A nanobody against an HMG box protein from Volvocaceae

The binder covers a mostly helical surface of its target, an HMG box domain-containing protein from the Volvocaceae. Alanine, valine and leucine side chains lie there among polar and charged neighbours.

Target sequence: MRTLLHFNPLARRTLYVCAAKREKDAVSVTKKAAVKPAASDAKPELKRPPSAFNLFVKDVFPAVKKENQGLAFAEVSKKVKEKWVSSSSDARAPYEKEAAKLKEVAAAKRAEVKAAEKLKARPPGAYILFVMKNRPAVVAANPNKSVMEVGKLMGQLWKQLAPEEQQKYKDEAKSRLSAWKESHTVPV

Starting nanobody: QVQLQESGGGLVQAGGSLRLSCAASGNIRRISYPGWYRQAPGKERELVAGILRDGTTDYADSVKGRFTISRDNAKNTVYLQMNSLKPEDTAVYYCAVLARIGRSSGRLSLYWGQGTQVTVSS

The two are predicted to dock like this:
Amino acid sequence: MRTLLHFNPLARRTLYVCAAKREKDAVSVTKKAAVKPAASDAKPELKRPPSAFNLFVKDVFPAVKKENQGLAFAEVSKKVKEKWVSSSSDARAPYEKEAAKLKEVAAAKRAEVKAAEKLKARPPGAYILFVMKNRPAVVAANPNKSVMEVGKLMGQLWKQLAPEEQQKYKDEAKSRLSAWKESHTVPV
Amino acid sequence: QVQLQESGGGLVQAGGSLRLSCAASGNIRRISYPGWYRQAPGKERELVAGILRDGTTDYADSVKGRFTISRDNAKNTVYLQMNSLKPEDTAVYYCAVLARIGRSSGRLSLYWGQGTQVTVSS
Repeated sequence: MRTLLHFNPLARRTLYVCAAKREKDAVSVTKKAAVKPAASDAKPELKRPPSAFNLFVKDVFPAVKKENQGLAFAEVSKKVKEKWVSSSSDARAPYEKEAAKLKEVAAAKRAEVKAAEKLKARPPGAYILFVMKNRPAVVAANPNKSVMEVGKLMGQLWKQLAPEEQQKYKDEAKSRLSAWKESHTVPV
Repeated sequence: QVQLQESGGGLVQAGGSLRLSCAASGNIRRISYPGWYRQAPGKERELVAGILRDGTTDYADSVKGRFTISRDNAKNTVYLQMNSLKPEDTAVYYCAVLARIGRSSGRLSLYWGQGTQVTVSS
């Protein structure tokens, strides 16, 4: 592994924190540990993971800024981008590997958050079950209709179902609601 | 398990008329939204007309006023009356239906016929 992933950690880490603080003062000052709204249901964890270039910028921007103290932020950013574009595949590889790892971790975390939110959510009623099951076929039959037009058509199809067919959706909705209530009752 | 049989296509002079029929058979409980589609050479398939069980219709702008869709719910059959035909109406016409199969939750599926050629000569 190239040592670029492990730059002089003290110098690079210090400069990196300063650059990140300037762009994200609320984030660096309010530190995740101090003001982290941990109960905010992983909203911060849904942010897009950094790209390989973003990781490179974090490592390199402080040094480039120090070497070019008279330049505006935009000009320093341009120089950092030029360094990235001209860099070898060997120089990029550590950043690409780390970005891929972070992307994989973020995807796993998003899946966990979505699964937890789905388990917390009250199950759909009969009409919404009908829409969830049948909307794909209706869209396929009507590729040029807007979302609103498809929604109107779904309502018409629901109203025109035979009563026994509607009842099957109502029974399923009742069953799902009963199961949801049992899994969300306090064990006491 | 669903079969759709189109009929009524053929060759016709501009200004003429044709009537397409589509009979649905097999394991179908109810047809909810039958329709006619067409695909001209080199073009994407487009909806021509659709009809709900209550008779509510939907037409492509290019055929409105010239074409009439109708259905016979007892026979599971849908019709397309095509009047004042133009060369631009030349295409393969497909019947398609949204229908429920089997006995379970009433899920609608989209079924297609094999198509019937309509050719309108100048």

Numbering runs sequentially along each chain, with no antibody scheme. All structures and outcomes here are computed, and none has been checked by experiment. Each design is compared with the template, the best design so far, which at first is the starting nanobody.

What does proline in place of Gly106 do? This glycine, in the binder's CDR3 loop, makes a backbone hydrogen bond to target Tyr169.

Prediction: The mutation is advantageous, and the design becomes the template. Proline keeps the bond and rests against target Lys168 and Tyr169. Its ring probably adds useful contact while stiffening the loop.

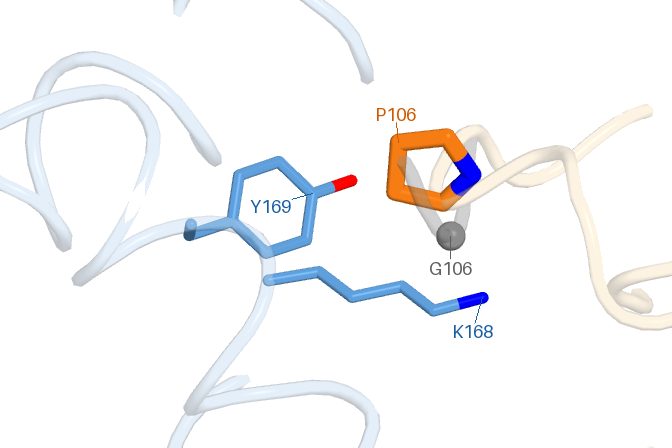
Proline replaces Gly106 beside Lys168 and Tyr169, with the old residue gray, the new one orange and the target blue. Only one of the repeated predictions is pictured each time, with dashes for its possible hydrogen bonds; only those that persist from model to model count as bonds in the text.

What about alanine in place of Arg107 and arginine in place of Leu108, both in CDR3? Arg107 hydrogen-bonds to the backbone of target Lys133. Leu108 touches target Phe130 and Asn134, bonding to the latter through its backbone.

Prediction: The pair is tolerated, and the template stays. Ala107 touches Lys133, while Arg108 keeps the backbone bond and forms a salt bridge with target Glu165. These gains may offset the loss of the leucine's packing and of Pro106's packing against Tyr169.

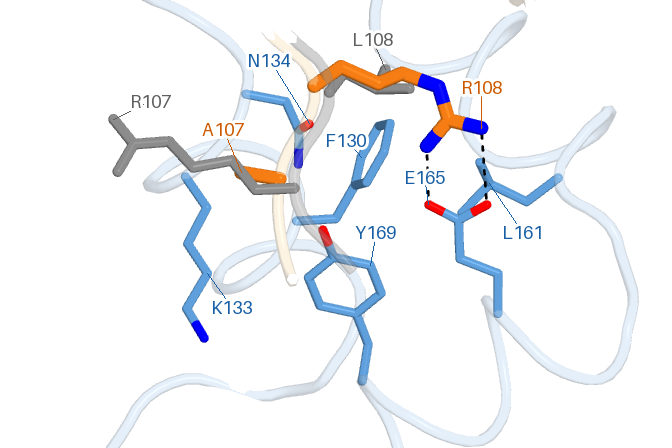
Ala107 and Arg108 with target Phe130, Lys133, Asn134 and Glu165.

How does tyrosine in place of Arg29 fare alongside valine in place of Arg107? Arg29, in CDR1, forms a salt bridge with target Glu164, and Arg107 bonds to the Lys133 backbone.

Prediction: Together they are advantageous, and both enter the template. Tyr29 lies against target Glu165 and Val107 against Lys133, though binder Leu108 leaves Phe130. Packing may serve better here than exposed polar contacts, but neither mutation can be credited alone.

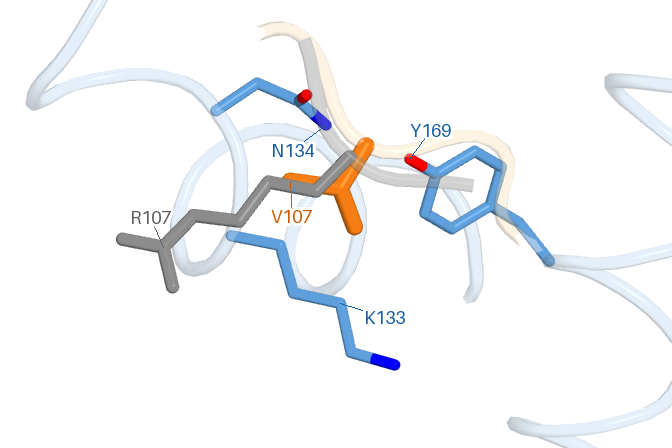
Valine replaces Arg107 near target Lys133, with the old binder laid onto the new pose.

What follows from alanine in place of Leu110? This CDR3 leucine sits against target Ala140 and Ala141.

Prediction: The change is severely damaging and is dropped. Ala110 still touches both alanines and also Ala137. The binder's framework residues Tyr37 and Arg45 gain bonds to target Asn142 and Asn144 respectively, while its Leu52 loses target Leu153. A methyl group probably covers this nonpolar patch too thinly.

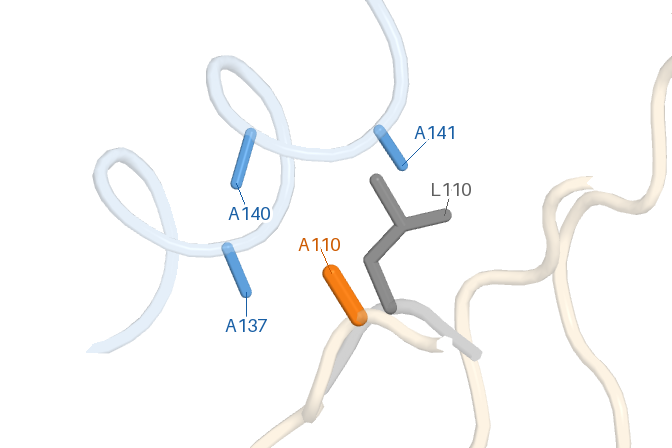
Alanine replaces Leu110 opposite target Ala137, Ala140 and Ala141.

What is the effect of tyrosine in place of Ser109, a CDR3 residue with no lasting target contact?

Prediction: It is tolerated but not adopted. The tyrosine finds no stable partner either, which likely explains why its bulk matters little, although Pro106 regains contact with target Lys168.

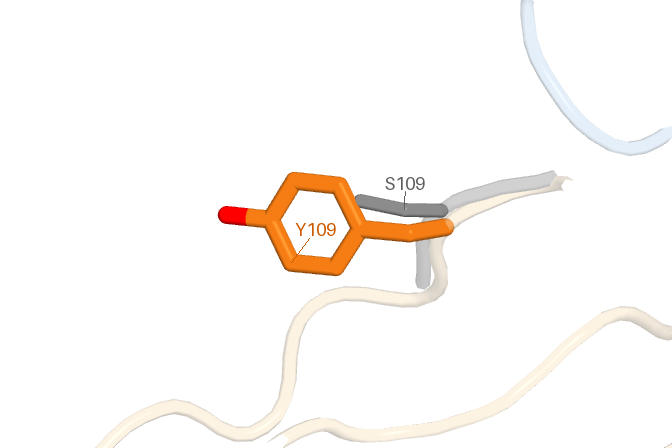
Tyrosine replaces Ser109, with no target residue close enough to draw.

How does phenylalanine in place of Leu108 compare? The leucine now touches target Asn134 and bonds to it through the backbone.

Prediction: The swap is tolerated, leaving the template unchanged. The ring also reaches target Phe130, Leu157 and Leu161, and Pro106 meets Lys168, yet no advantage follows. The backbone bond, shared by leucine, arginine and phenylalanine, may matter more than the side chain.

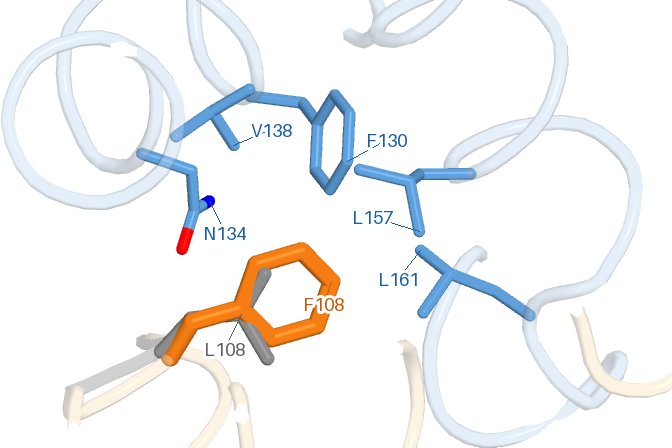
Phenylalanine replaces Leu108 among target Phe130, Asn134, Leu157 and Leu161.

What happens with arginine in place of Leu98? This CDR3 residue nestles against target Ala137, Val138 and Ala141.

Prediction: Arginine is highly damaging and is discarded. The binder has no reliable placement, so new contacts cannot be read. A long, charged side chain presumably suits this nonpolar spot poorly.

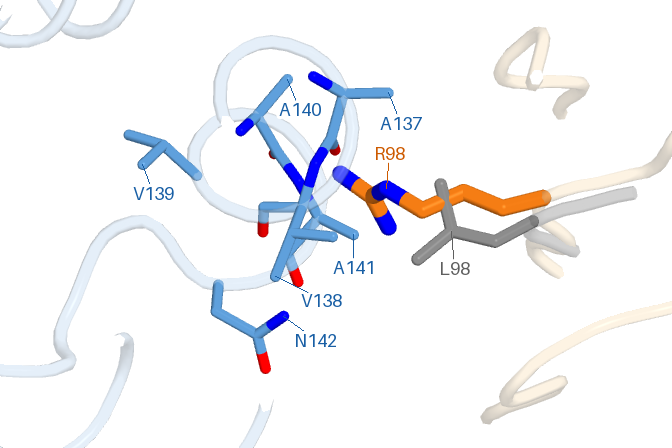
Arginine replaces Leu98 near target Ala137, Val138 and Ala141, with the variant laid onto the earlier pose.

What does glutamine in place of Val107 bring? The valine leans on target Lys133.

Prediction: Glutamine is tolerated, and valine stays. The new side chain hydrogen-bonds to the Lys133 backbone, as arginine did. Nearby, Pro106 touches target Lys168, and binder Arg100 nears that like charge. Position 107 seems to accept either packing or a polar contact.

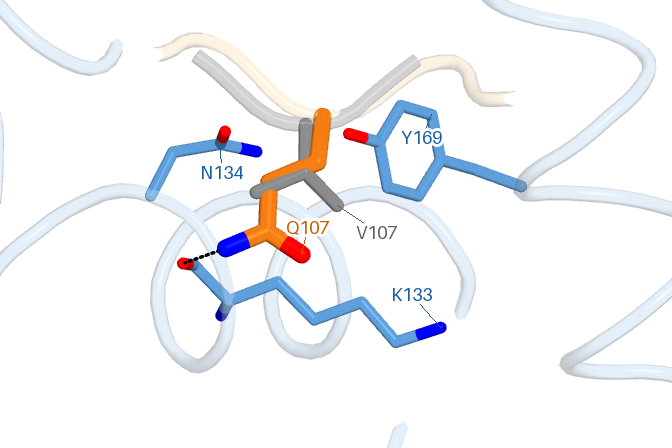
Glutamine replaces Val107 beside target Lys133, Asn134 and Tyr169.

What comes of phenylalanine in place of Leu98, the residue against target Ala137, Val138 and Ala141?

Prediction: This is strongly damaging, so the template stands. The binder's position is too uncertain to describe contacts. Being nonpolar is apparently not enough, and the ring may be too bulky.

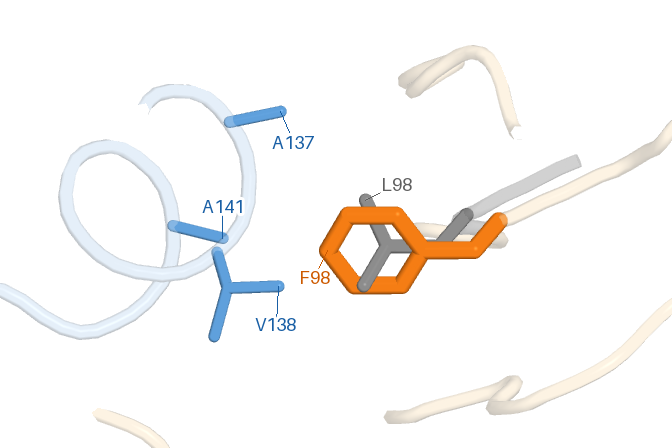
Phenylalanine replaces Leu98 near target Ala137, Val138 and Ala141.

And isoleucine in place of Leu98, which faces those same target residues?

Prediction: Isoleucine proves advantageous and joins the template. It touches Val138 and Ala141 but no longer Ala137, while Pro106 and Arg100 approach target Lys168. The contacts do not explain the gain. Branching close to the backbone may fit better or steady the start of CDR3.

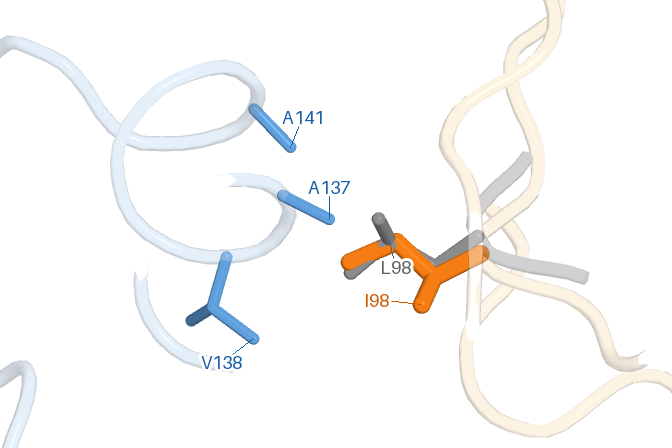
Isoleucine replaces Leu98 opposite target Ala137, Val138 and Ala141.

What results from tyrosine in place of Arg53 with alanine in place of Leu110? Arg53, in CDR2, makes a backbone hydrogen bond to target Gln160, and Leu110 covers target Ala140 and Ala141.

Prediction: The combination is very damaging and is set aside. Tyr53 keeps the bond and Ala110 adds Ala137, but the binder shifts. Its Tyr37 and Arg45 engage the target from Asn142 to Asn144, while its Arg30 loses Gln160 and Ala162 and its Leu52 loses Leu153. This resembles the earlier Ala110 design, so the alanine may be enough to explain it.

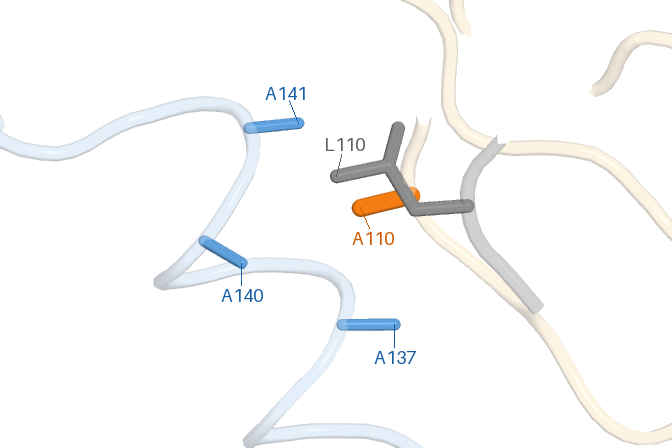
Alanine replaces Leu110 beside target Ala137, Ala140 and Ala141.

How does tyrosine in place of Arg53 behave with asparagine in place of Asp54? Both CDR2 residues bond to target Gln160 through their backbones, and Asp54 also touches and hydrogen-bonds to it with its side chain.

Prediction: The pair does great damage and is not kept. The backbone bonds survive, but Asn54 lacks the aspartate's other contacts. Binder Arg30 also stops touching Ala162, and Val107 leaves Lys133. A looser hold on Gln160 is a plausible cause, though neither mutation is tested alone.

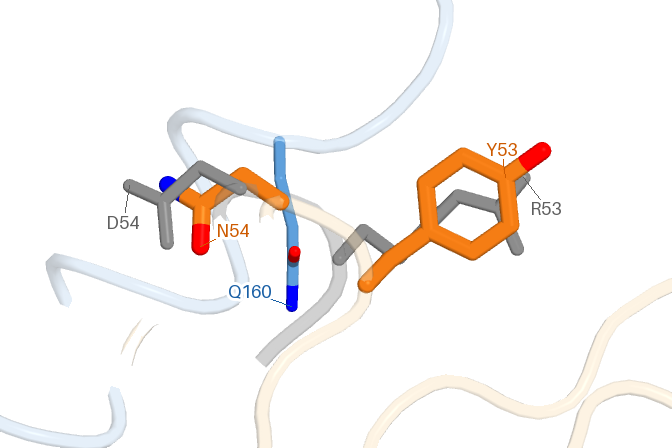
Tyr53 and Asn54 replace arginine and aspartate beside target Gln160.

What does alanine in place of Leu110 do in the Ile98 template? The leucine still covers target Ala140 and Ala141.

Prediction: Again it is severely damaging, and leucine stays. Ala110 touches both alanines and Ala137, and Tyr37 and Arg45 gain bonds to target Asn142 and Asn144. Arg30 loses Gln160 and Ala162, and Val107 loses Lys133. The leucine's bulk seems to help seat distant loops.

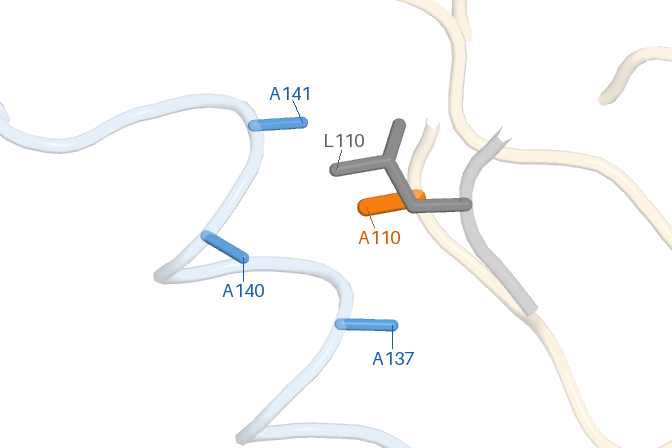
Alanine replaces Leu110 facing target Ala137, Ala140 and Ala141.

What about phenylalanine in place of both Ile98 and Leu110? The isoleucine touches target Val138 and Ala141, and the leucine Ala140 and Ala141.

Prediction: Heavy damage results, and the template holds. Phe98 meets target Asn134, Val138 and Leu157, while Phe110 meets Ala137, Val138 and Ala141. Binder Tyr37 switches its bond from Ala141 to Asn142, and Leu108 stops packing against Asn134. The rings may crowd the helix, but Phe98 was already damaging alone, so the role of Phe110 is unclear.

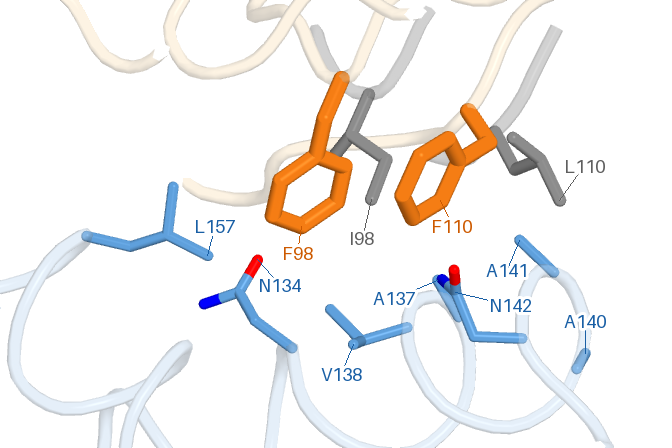
Phe98 and Phe110 near target Asn134, Ala137, Val138, Ala141 and Leu157.

How does asparagine in place of Asp54 combine with alanine in place of Leu110? Asp54 holds target Gln160, and Leu110 lies over target Ala140 and Ala141.

Prediction: This design is strongly damaging and is left behind. Asn54 only grazes Gln160, and Ala110 touches Ala137 and Ala140. Tyr37 gains target Asn142 and Pro143, while Arg30 loses Gln160 and Ala162 and Leu52 loses Leu153. Ala110 alone could account for the outcome, leaving the asparagine's share unknown.

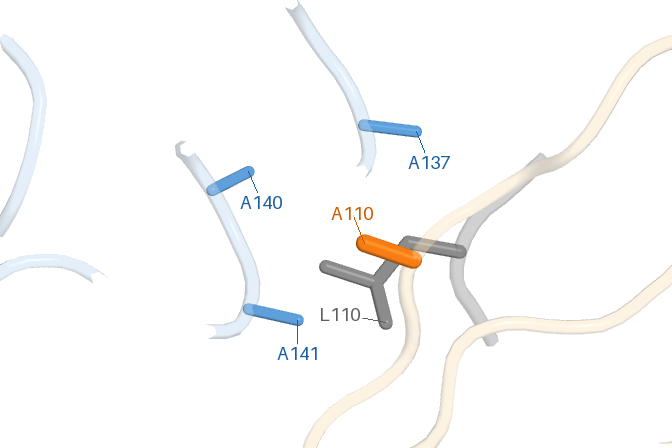
Alanine replaces Leu110 next to target Ala137, Ala140 and Ala141.

The best design overall carries Tyr29, Ile98, Pro106 and Val107. It is predicted to be far better than the start, with moderate confidence in its interface.

Final nanobody: QVQLQESGGGLVQAGGSLRLSCAASGNIYRISYPGWYRQAPGKERELVAGILRDGTTDYADSVKGRFTISRDNAKNTVYLQMNSLKPEDTAVYYCAVIARIGRSSPVLSLYWGQGTQVTVSS

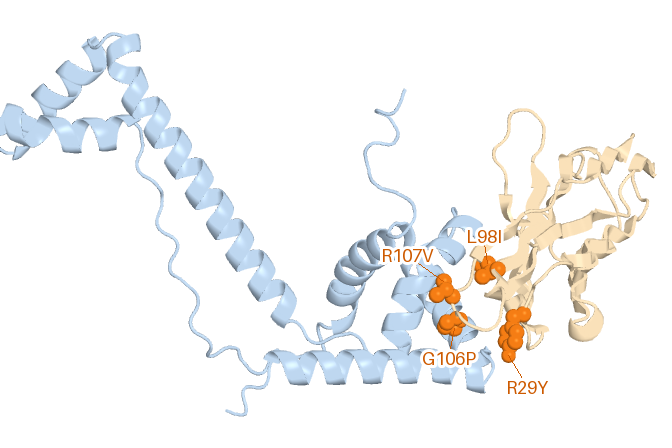
The final complex, with the target pale blue, the binder pale orange and the mutated side chains as orange spheres.

For this target, the predictions favor medium-sized aliphatic side chains over the patch from Ala137 to Ala141: isoleucine at binder position 98 and leucine at 110. They favor proline at 106 against target Lys168 and Tyr169. Positions 107 and 108 accept varied side chains, with the backbone at 108 bonded to target Asn134, and 109 has room for tyrosine.

Binder Arg53 and Asp54 are best kept on target Gln160, although they were changed only in combinations. Binder Arg30, Tyr33, Tyr37, Leu52, Asp58 and Arg100 also contribute modelled contacts but were never varied. The predictions argue against arginine or phenylalanine at 98, alanine at 110, and Tyr53 paired with Asn54.